# Antibody variants against a Leptospira GatB/YqeY domain-containing protein

Target, the GatB/YqeY domain-containing protein from Leptospira: MSVSQRQLKLIKEAAELLVMEHRLTSEEAVLVISTAIKKELSIRNTNFEKLETGSKIERTSFTRNVVKSVQDALEANPYWRSHNLDKSIDNFYRVLHKHWD

Starting antibody Fv, with VH and VL each numbered sequentially: VH: EVQLVQSGAEVKKPGSSVKVSCKASGGSFDFVPISWVRQAPGQGLEWMGGILPLSGRTNYAQKFQGRVTITADESTSTAYMELSSLRSEDTAVYYCARPKSSQGGFYIWGQGTLVTVSS VL: NFMLTQPHSVSESPGKTVTISCTRSSGSIGSDYVYWYQQRPGSAPTTVIYRNNKRPSGVPDRFSGSIDSSSNSASLTISGLKTEDEADYYCQSYDNSLLVEVFGGGTKLTVL

Here is the predicted structure of the unmutated complex.
């Protein structure tokens, strides 16, 4: 599986969780997640391949920052939220972090 | 920093419609909603509805359902609120507002647009 | 949807402490975040408390917010009152069942 295919699989799995637990459409969920990832890659001046071959600490930090960006979007948009974010954000983190296993 | 700049004051007759614009300057729309809040003279704040510009999805307060239409044009970073079948009690200052990133609520406010409905 | 009830007016002397209540009529006050806005005459509102008890940058620490589940209310507390605090104050929350925003009726604070 190519790096691009692995990245797309990550976005799809994470988006399915947002659609399942909240009121986002699939398109909205994909866009929020992909934008959060793109922003964090840009800030770090890195890419998915470098992260996959880099340190576990860096991948964990990347994942936490992506989760924070998605959490911020959900907090700013109550129309998307169906319930309290605390448990949902923990589940979302686990889905994203599992990608590195 | 994003600022919200609204269209100018309007004087309208009962039964007509008004369309107020709200332009984001210093940036574009984010994943956050744009809301419309009105305030009649000497009265409190009243939420009318909101739009998520990303998808065009809207929510309206029940009181305004059927009379208000909120739209957004992403290419110009402008939201619009149109209120139809105007009555004298619709005389108010109309604000657009949005969250600032993670804080939620209504952090960034437009300057307000006075709409006067009189015969 | 639920209502948020505030006292119509409160007054207190400079240097003292005032508390403005915001009582939710149905469902739990803790179901979603509470926000507080200050509005001076002729101006758009500004945020003084977000997400129950947090202050935006530039808001003095004499402003604080709290939630009391037993009375089903939120409170804005302003200590060390200054004449510049004289304004209208609104609480606001979100009705997650109807997907609508709800404002309190507003409270006029007079600093005598």
């Amino acid at each position: 599986m190519s790096v691009s295919q692995r990245q797309l699989k990550l976005i799809k799995e994470a988006a399915e969780l947002l659609v399942m637990e909240h009121r986002l459409t699939s398109e909205e969920a994909v866009l929020v997640i992909s934008t959060a990832i793109k922003k964090e890659l840009s800030i770090r001046n890195t890419n998915f391949e470098k992260l996959e071959t880099g340190s576990k600490i860096e991948r964990t930090s990347f994942t936490r920052n992506v989760v924070k960006s998605v959490q911020d979007a959900l907090e700013a948009n109550p129309y998307w939220r169906s319930h309290n974010l605390d448990k949902s954000i923990d589940n979302f983190y686990r889905v994203l972090h599992k990608h590195w296993d | 920093e994003v600022q919200l700049v609204q269209s100018g004051a309007e004087v309208k007759k009962p039964g007509s419609s008004v369309k107020v614009s709200c332009k984001a300057s210093g940036g574009s729309f984010d994943f956050v909603p744009i809301s419309w809040v009105r305030q009649a003279p000497g009265q409190g704040l009243e939420w009318m509805g909101g739009i998520l510009p990303l998808s065009g999805r809207t929510n309206y307060a029940q009181k305004f359902q059927g009379r208000v239409t909120i739209t957004a044009d992403e290419s110009t970073s402008t939201a619009y609120m149109e209120l139809s079948s105007l009555r004298s009690e619709d005389t108010a200052v109309y604000y657009c507002a949005r969250p600032k990133s993670s804080q939620g609520g209504f952090y960034i406010w437009g300057q307000g647009t006075l709409v006067t409905v009189s015969s | 949807n639920f209502m948020l009830t505030q006292p119509h007016s409160v007054s207190e002397s400079p240097g003292k402490t005032v508390t403005i209540s915001c009582t939710r009529s149905s469902g739990s006050i803790g179901s979603d975040y509470v926000y507080w806005y200050q509005q001076r005459p002729g101006s758009a509102p500004t945020t003084v408390i977000y997400r129950n008890n947090k202050r935006p940058s530039g808001v003095p620490d004499r402003f604080s917010g709290s939630i009391d589940s037993s009375s089903n209310s939120a409170s804005l507390t302003i200590s060390g009152l200054k004449t510049e605090d004289e304004a209208d104050y609104y609480c606001q929350s979100y009705d997650n069942s109807l997907l609508v925003e709800v404002f309190g009726g507003g409270t006029k604070l007079t600093v005598l």

The structures and changes in binding described here were all computed, not measured.

## CDR-H1 and CDR-H2

Variant 1 introduced VH p.Phe31Leu/p.Leu52Val into the starting design, the initial baseline, whose contacts were unknown because it could not be placed reliably on the target. The pair was predicted to leave binding about the same. Placement remained uncertain with these smaller hydrophobic side chains, and neither was kept.

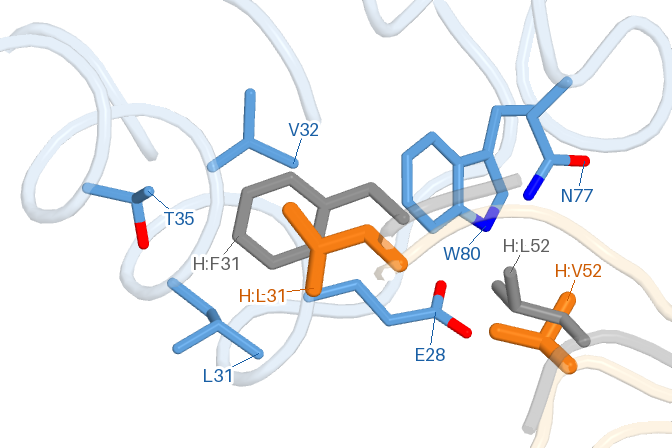
VH p.Phe31Leu/p.Leu52Val near target Leu31, Val32 and Trp80, with old side chains gray, new ones orange and target residues blue. These views use one predicted model apiece and draw its polar contacts as dashes; the description keeps to bonds found in a majority of the models.

Variant 2, VH p.Pro33Ala/p.Leu52Phe, removed a proline ring and enlarged a leucine, again without known starting contacts. It was predicted to weaken binding. No dependable pose emerged to explain why, and the baseline stood.

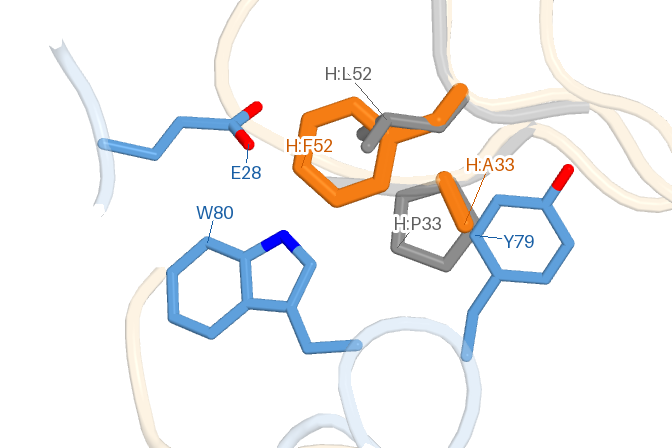
VH p.Pro33Ala/p.Leu52Phe near target Glu28, Tyr79 and Trp80, with the earlier binder superimposed on the variant's pose.

Variant 3, VH p.Asn59Tyr, exchanged a small amide with no assignable partner for an aromatic ring. This was predicted to stabilize the complex greatly, and the variant became the baseline. The antibody now took a defined position, with VH Tyr59 resting against target Tyr79. The broad ring probably supplied packing that asparagine could not offer there.

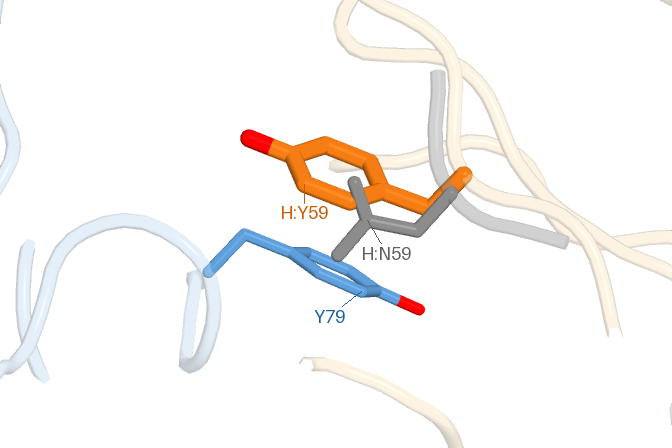
VH p.Asn59Tyr beside target Tyr79.

Variant 4 carried VH p.Ser55Glu. The serine had lain against target Glu28 and hydrogen-bonded to it. The substitution was expected to hurt and was dropped. VH Glu55 formed a hydrogen bond to target Thr25 but brought its negative charge close to target Glu27 and Glu28. Although VL gained packing against target Glu75, contacts with target Asn77, Trp80 and Arg81 were lost. Repulsion between the carboxylates was the likely cost.

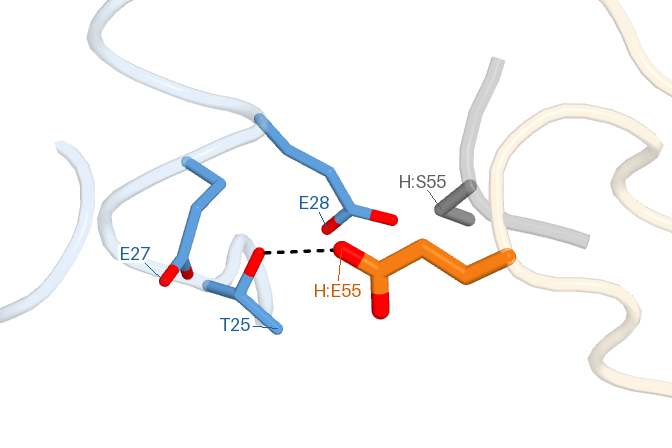
VH p.Ser55Glu with target Thr25, Glu27 and Glu28.

## CDR-L3, CDR-H2 and CDR-H3

Variant 5 combined VH p.Tyr59Asn/VL p.Asn96Asp. VH Tyr59 had touched target Tyr79, while VL Asn96 had hydrogen-bonded to target Arg23, through both backbone and side chain, and to the backbone of target Arg81. The variant was predicted to bind far more weakly and was set aside. Its pose was unresolved. Losing the tyrosine could have sufficed, so the aspartate could not be judged separately.

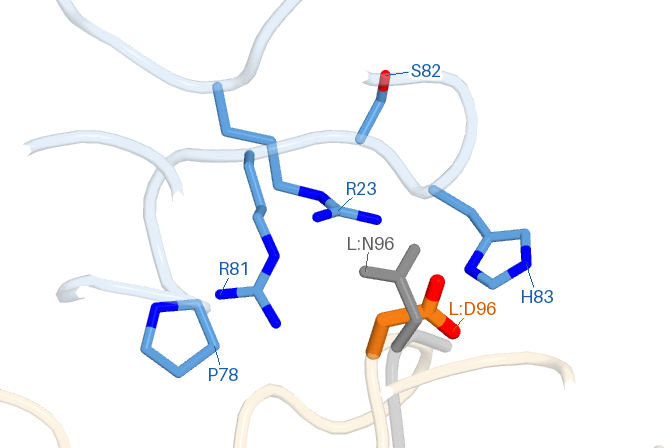
VL p.Asn96Asp among target Arg23, Pro78, Arg81 and His83.

Variant 6, VL p.Tyr94Ser, removed a ring that had packed against target Pro78 and Tyr79, its hydroxyl bonded to the backbone of that proline. The change was predicted to be severely damaging, so the tyrosine stayed. The antibody could no longer be positioned with confidence. Serine also carries a hydroxyl, but was presumably too small to cover this part of the target loop.

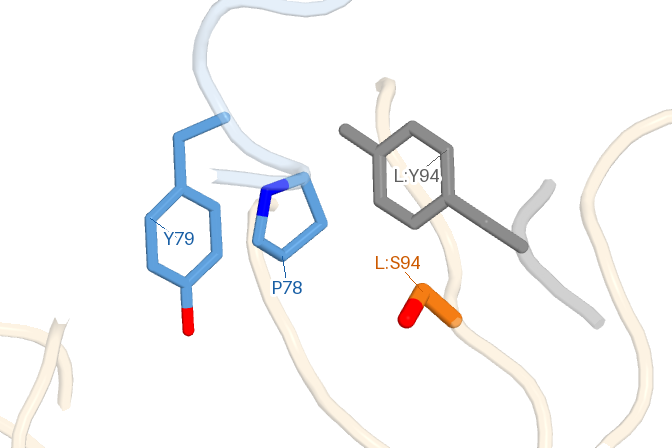
VL p.Tyr94Ser beside target Pro78 and Tyr79.

In variant 7, VH p.Ser101Phe/VL p.Asn96Asp, the serine had only grazed target Asp72 and Ala76, whereas the asparagine had bonded to target Arg23 and Arg81. The pair was predicted to destabilize the complex greatly and was discarded. No reliable contacts could be read. Phenylalanine may have crowded the target helix, but its effect was not isolated.

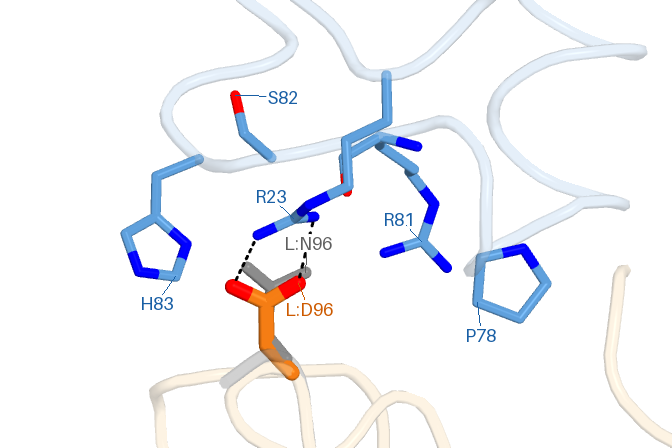
VL p.Asn96Asp near target Arg23, Arg81, Ser82 and His83.

Variant 8, VH p.Tyr59Ile, put a branched aliphatic side chain in place of the ring that met target Tyr79. Binding was predicted to weaken sharply, and the baseline was retained. The pose became uncertain, suggesting that this arrangement depended on the reach or flat face of tyrosine more than on hydrophobicity alone.

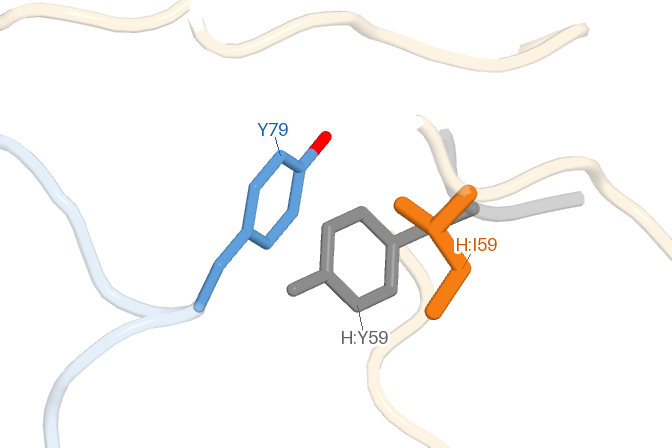
VH p.Tyr59Ile beside target Tyr79.

Variant 9 made the single substitution VL p.Asn96Ser, shortening the residue that had hydrogen-bonded to target Arg23 and Arg81. It was expected to hurt badly and was not kept. There was no trustworthy pose to inspect. A side chain of asparagine's size and shape may have helped seat CDR-L3 against target Arg23.

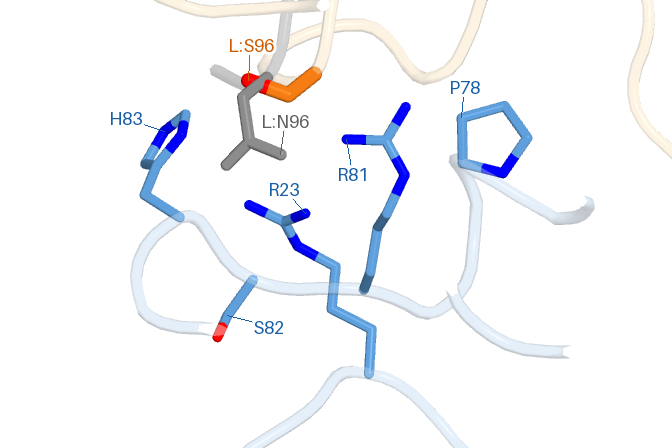
VL p.Asn96Ser among target Arg23, Pro78, Arg81 and His83.

Variant 10 carried VH p.Tyr59Asn/p.Pro99Glu/p.Ser102Gly. The old residues had contacted target Tyr79, Ala76 and Asp72, respectively. The combination was predicted to be tolerated, with no clear gain, and the baseline stayed. The antibody, however, sat differently: VH Asn59 touched target Met20, VH Glu99 met target Thr25 and hydrogen-bonded to target Ser26, and the VH Gly102 backbone bonded to target Glu27. These contacts may have compensated for the missing tyrosine, whose value apparently depended on the pose.

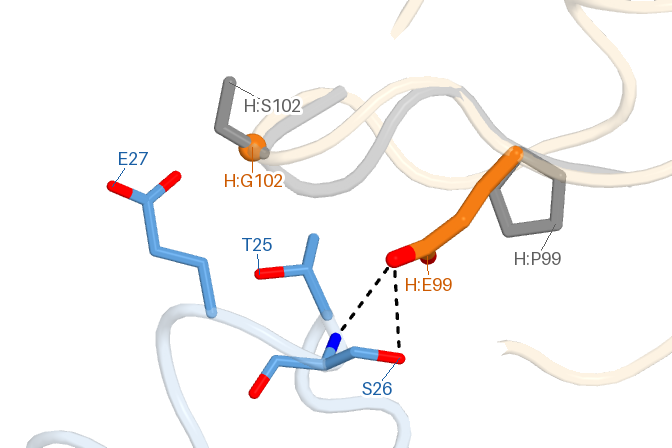
VH p.Pro99Glu/p.Ser102Gly near target Thr25, Ser26 and Glu27, with the earlier binder superimposed on the variant's pose.

## Around target Pro78, Tyr79 and Trp80

Variant 11 combined VH p.Leu54Tyr/VH p.Ser55Thr/VL p.Tyr94Arg. The leucine had touched target Leu31 and Trp80, the serine had bonded to target Glu28, and the tyrosine had covered target Pro78 and Tyr79. The set was predicted to be highly damaging and was rejected. It yielded no settled pose. Arginine may have suited the largely nonpolar patch poorly, though either VH substitution could also have contributed.

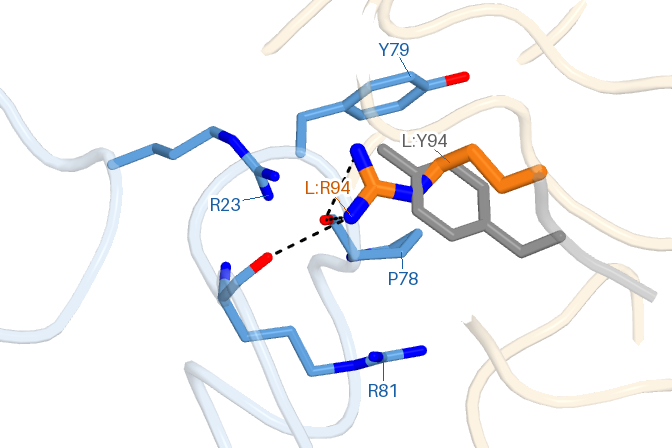
VL p.Tyr94Arg with target Arg23, Pro78, Tyr79 and Arg81.

Variant 12, VL p.Tyr94Leu, removed both the ring lying on target Pro78 and Tyr79 and its hydrogen-bonding hydroxyl. It was predicted to bind about as tightly as the baseline, which remained in place. Leucine still packed against both residues, without the hydrogen bond. VL Leu99 gained contact with target Tyr79, while VH Leu54 lost target Trp80 and VL Asn96 lost target Arg81. Nonpolar bulk at VL position 94 thus seemed to matter more than the hydroxyl.

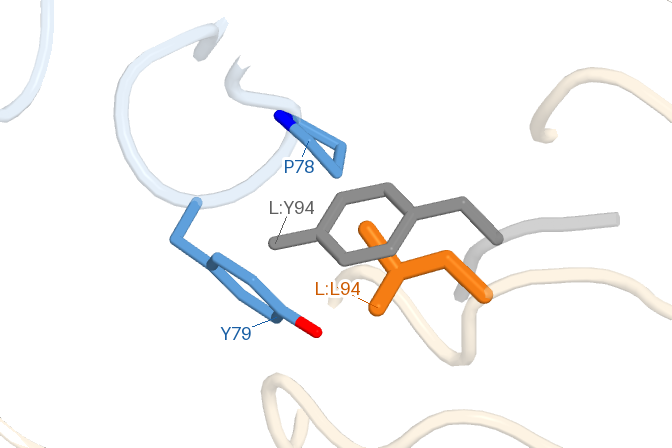
VL p.Tyr94Leu beside target Pro78 and Tyr79.

Variant 13 introduced VH p.Leu54Trp/VH p.Pro99Tyr/VL p.Tyr94Ile. The leucine had met target Leu31 and Trp80, the proline target Ala76, and the tyrosine target Pro78 and Tyr79. These substitutions were predicted to destabilize the complex and were not adopted. VH Trp54 lay against target Glu28 and Leu31, and VH Tyr99 against target Ala76 and Pro78, but VL Ile94 reached only target Pro78. Other contacts shifted too: VL Tyr35 gained a bond to target Arg81, while VH Ser102 left target Asp72 and VL Glu101 stopped packing against target Tyr79. The larger VH rings or isoleucine's branching may have disturbed the fit.

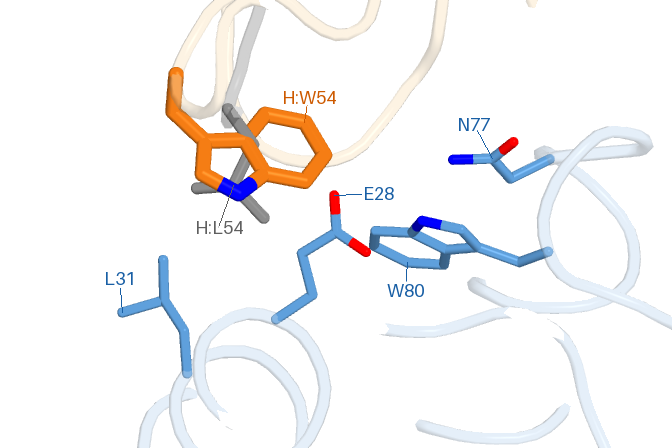
VH p.Leu54Trp among target Glu28, Leu31, Asn77 and Trp80.

Variant 14 carried VL p.Arg51Asn/p.Tyr94Phe. The arginine had formed a salt bridge with target Glu75, and the tyrosine had covered target Pro78 and Tyr79. The pair was predicted to strengthen binding and entered the baseline. VL Phe94 preserved the ring packing without the hydrogen bond. VL Asn51 hardly reached target Glu75, but VL Tyr33 now packed against that glutamate and hydrogen-bonded to it, while VL Asn96 lost its bond to target Arg81. The new VL Tyr33 contacts may have repaid the lost salt bridge, although neither substitution could be credited alone.

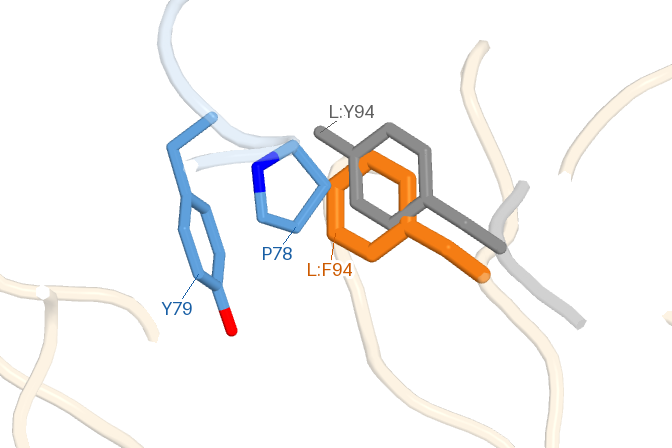
VL p.Tyr94Phe beside target Pro78 and Tyr79.

## The VH loops and VL position 96

Variant 15 combined VH p.Leu54Glu/VH p.Pro99Gly/VL p.Asn96Asp. The leucine had touched target Leu31 and Trp80, the proline had touched target Ala76, and the asparagine had bonded to target Arg23. Together they were predicted to be advantageous, and all were carried forward. VH Glu54 retained only target Leu31, VH Gly99 had no persistent partner, and VL Asp96 kept just the backbone bond to target Arg23. A new hydrogen bond joined the backbones of VH Ser102 and target Asp72, perhaps because glycine let CDR-H3 relax. The individual contributions were unresolved, but the aspartate, also present in variants 5 and 7, was evidently acceptable in this setting.

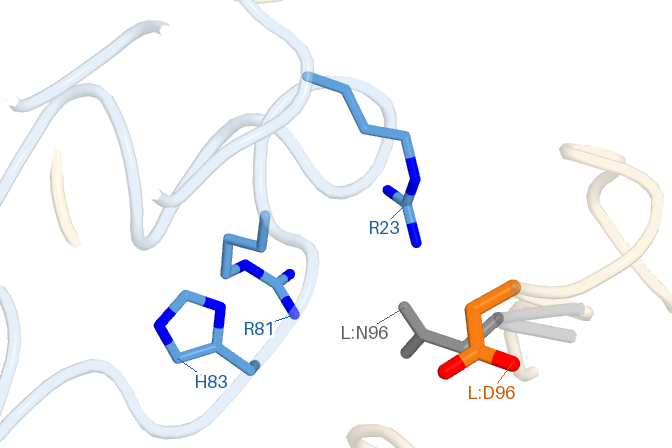
VL p.Asn96Asp with target Arg23, Arg81 and His83.

In variant 16, VH p.Pro33Leu/p.Ser101Gly, the proline had rested on target Asn77 and Tyr79, and the serine had brushed target Asp72 and Ala76. The variant was predicted to bind much more weakly and was dropped. VH Gly101 remained marginal, and VH Leu33 touched only target Tyr79. VL Leu99 gained contact with that tyrosine, but VH Leu52 lost it. The backbone bond to target Asp72 and the packing of VL Tyr33 against target Glu75 also disappeared. Both substitutions add backbone freedom, which may have loosened the loops.

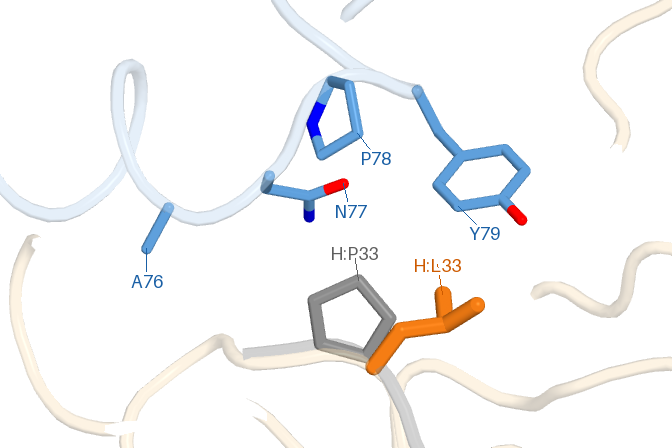
VH p.Pro33Leu near target Ala76, Asn77, Pro78 and Tyr79.

Variant 17 introduced VH p.Pro33Arg/VH p.Leu52Pro/VL p.Asp96Thr. The proline had contacted target Asn77 and Tyr79, the leucine target Tyr79 and Trp80, and the aspartate's backbone target Arg23. The combination was expected to hurt severely, leaving the baseline unchanged. No pose could be assigned with confidence. A long charged side chain in a snug site, or a proline distorting CDR-H2, could have been responsible, as could the threonine.

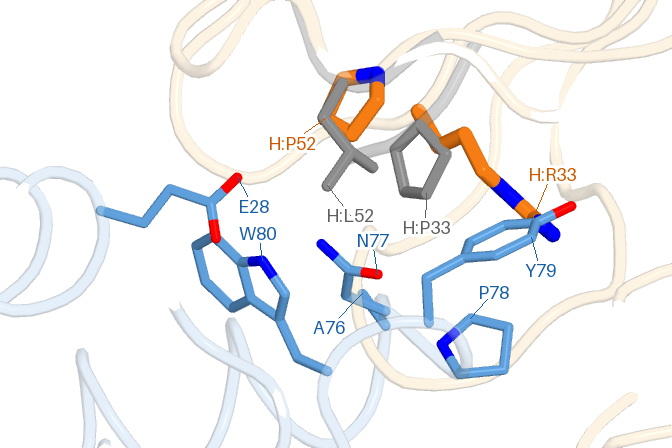
VH p.Pro33Arg/p.Leu52Pro near target Asn77, Tyr79 and Trp80, with the variant superimposed on the earlier design's pose.

## The whole interface

Variant 15 was the best design overall and was predicted to bind far more tightly than the start. It carried VH p.Leu54Glu/p.Asn59Tyr/p.Pro99Gly and VL p.Arg51Asn/p.Tyr94Phe/p.Asn96Asp.

Its sequence was: VH: EVQLVQSGAEVKKPGSSVKVSCKASGGSFDFVPISWVRQAPGQGLEWMGGILPESGRTYYAQKFQGRVTITADESTSTAYMELSSLRSEDTAVYYCARGKSSQGGFYIWGQGTLVTVSS VL: NFMLTQPHSVSESPGKTVTISCTRSSGSIGSDYVYWYQQRPGSAPTTVIYNNNKRPSGVPDRFSGSIDSSSNSASLTISGLKTEDEADYYCQSFDDSLLVEVFGGGTKLTVL

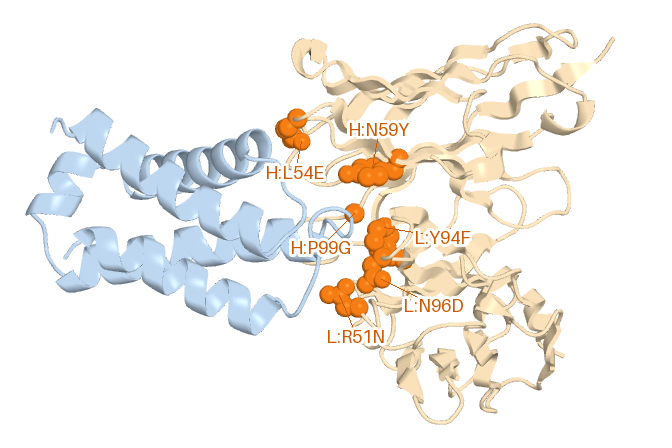
The whole final complex, with the target pale blue, the binder pale orange and side chains that differ from the start as orange spheres.

The predictions favored close packing around the target loop from Asn77 to Trp80. Tyrosine at VH position 59, facing target Tyr79, gave the clearest single gain. VL position 94 called for a substantial ring or leucine against target Pro78 and Tyr79. VH Pro33, VH Leu52 and VL Glu101 also surrounded target Tyr79, while VH Phe31 covered target Leu31, Val32, Thr35, Ala73 and Trp80, though none of these antibody residues was varied alone.

Polar contacts bordered this core. Target Glu28 was met by the small VH Ser55 and a salt bridge from VH Arg57, target Arg81 by VL Asp32, and target Glu75 by VL Tyr33. Backbone bonds linked VH Ser102 to target Asp72 and VL position 96, as asparagine or aspartate, to target Arg23.

In this pose, the predictions argued against glutamate at VH position 55, asparagine or isoleucine at VH position 59, and serine at VL position 94 or 96. Replacing VH Pro33 or VH Ser101 was also disfavored, although that evidence came only from combined substitutions.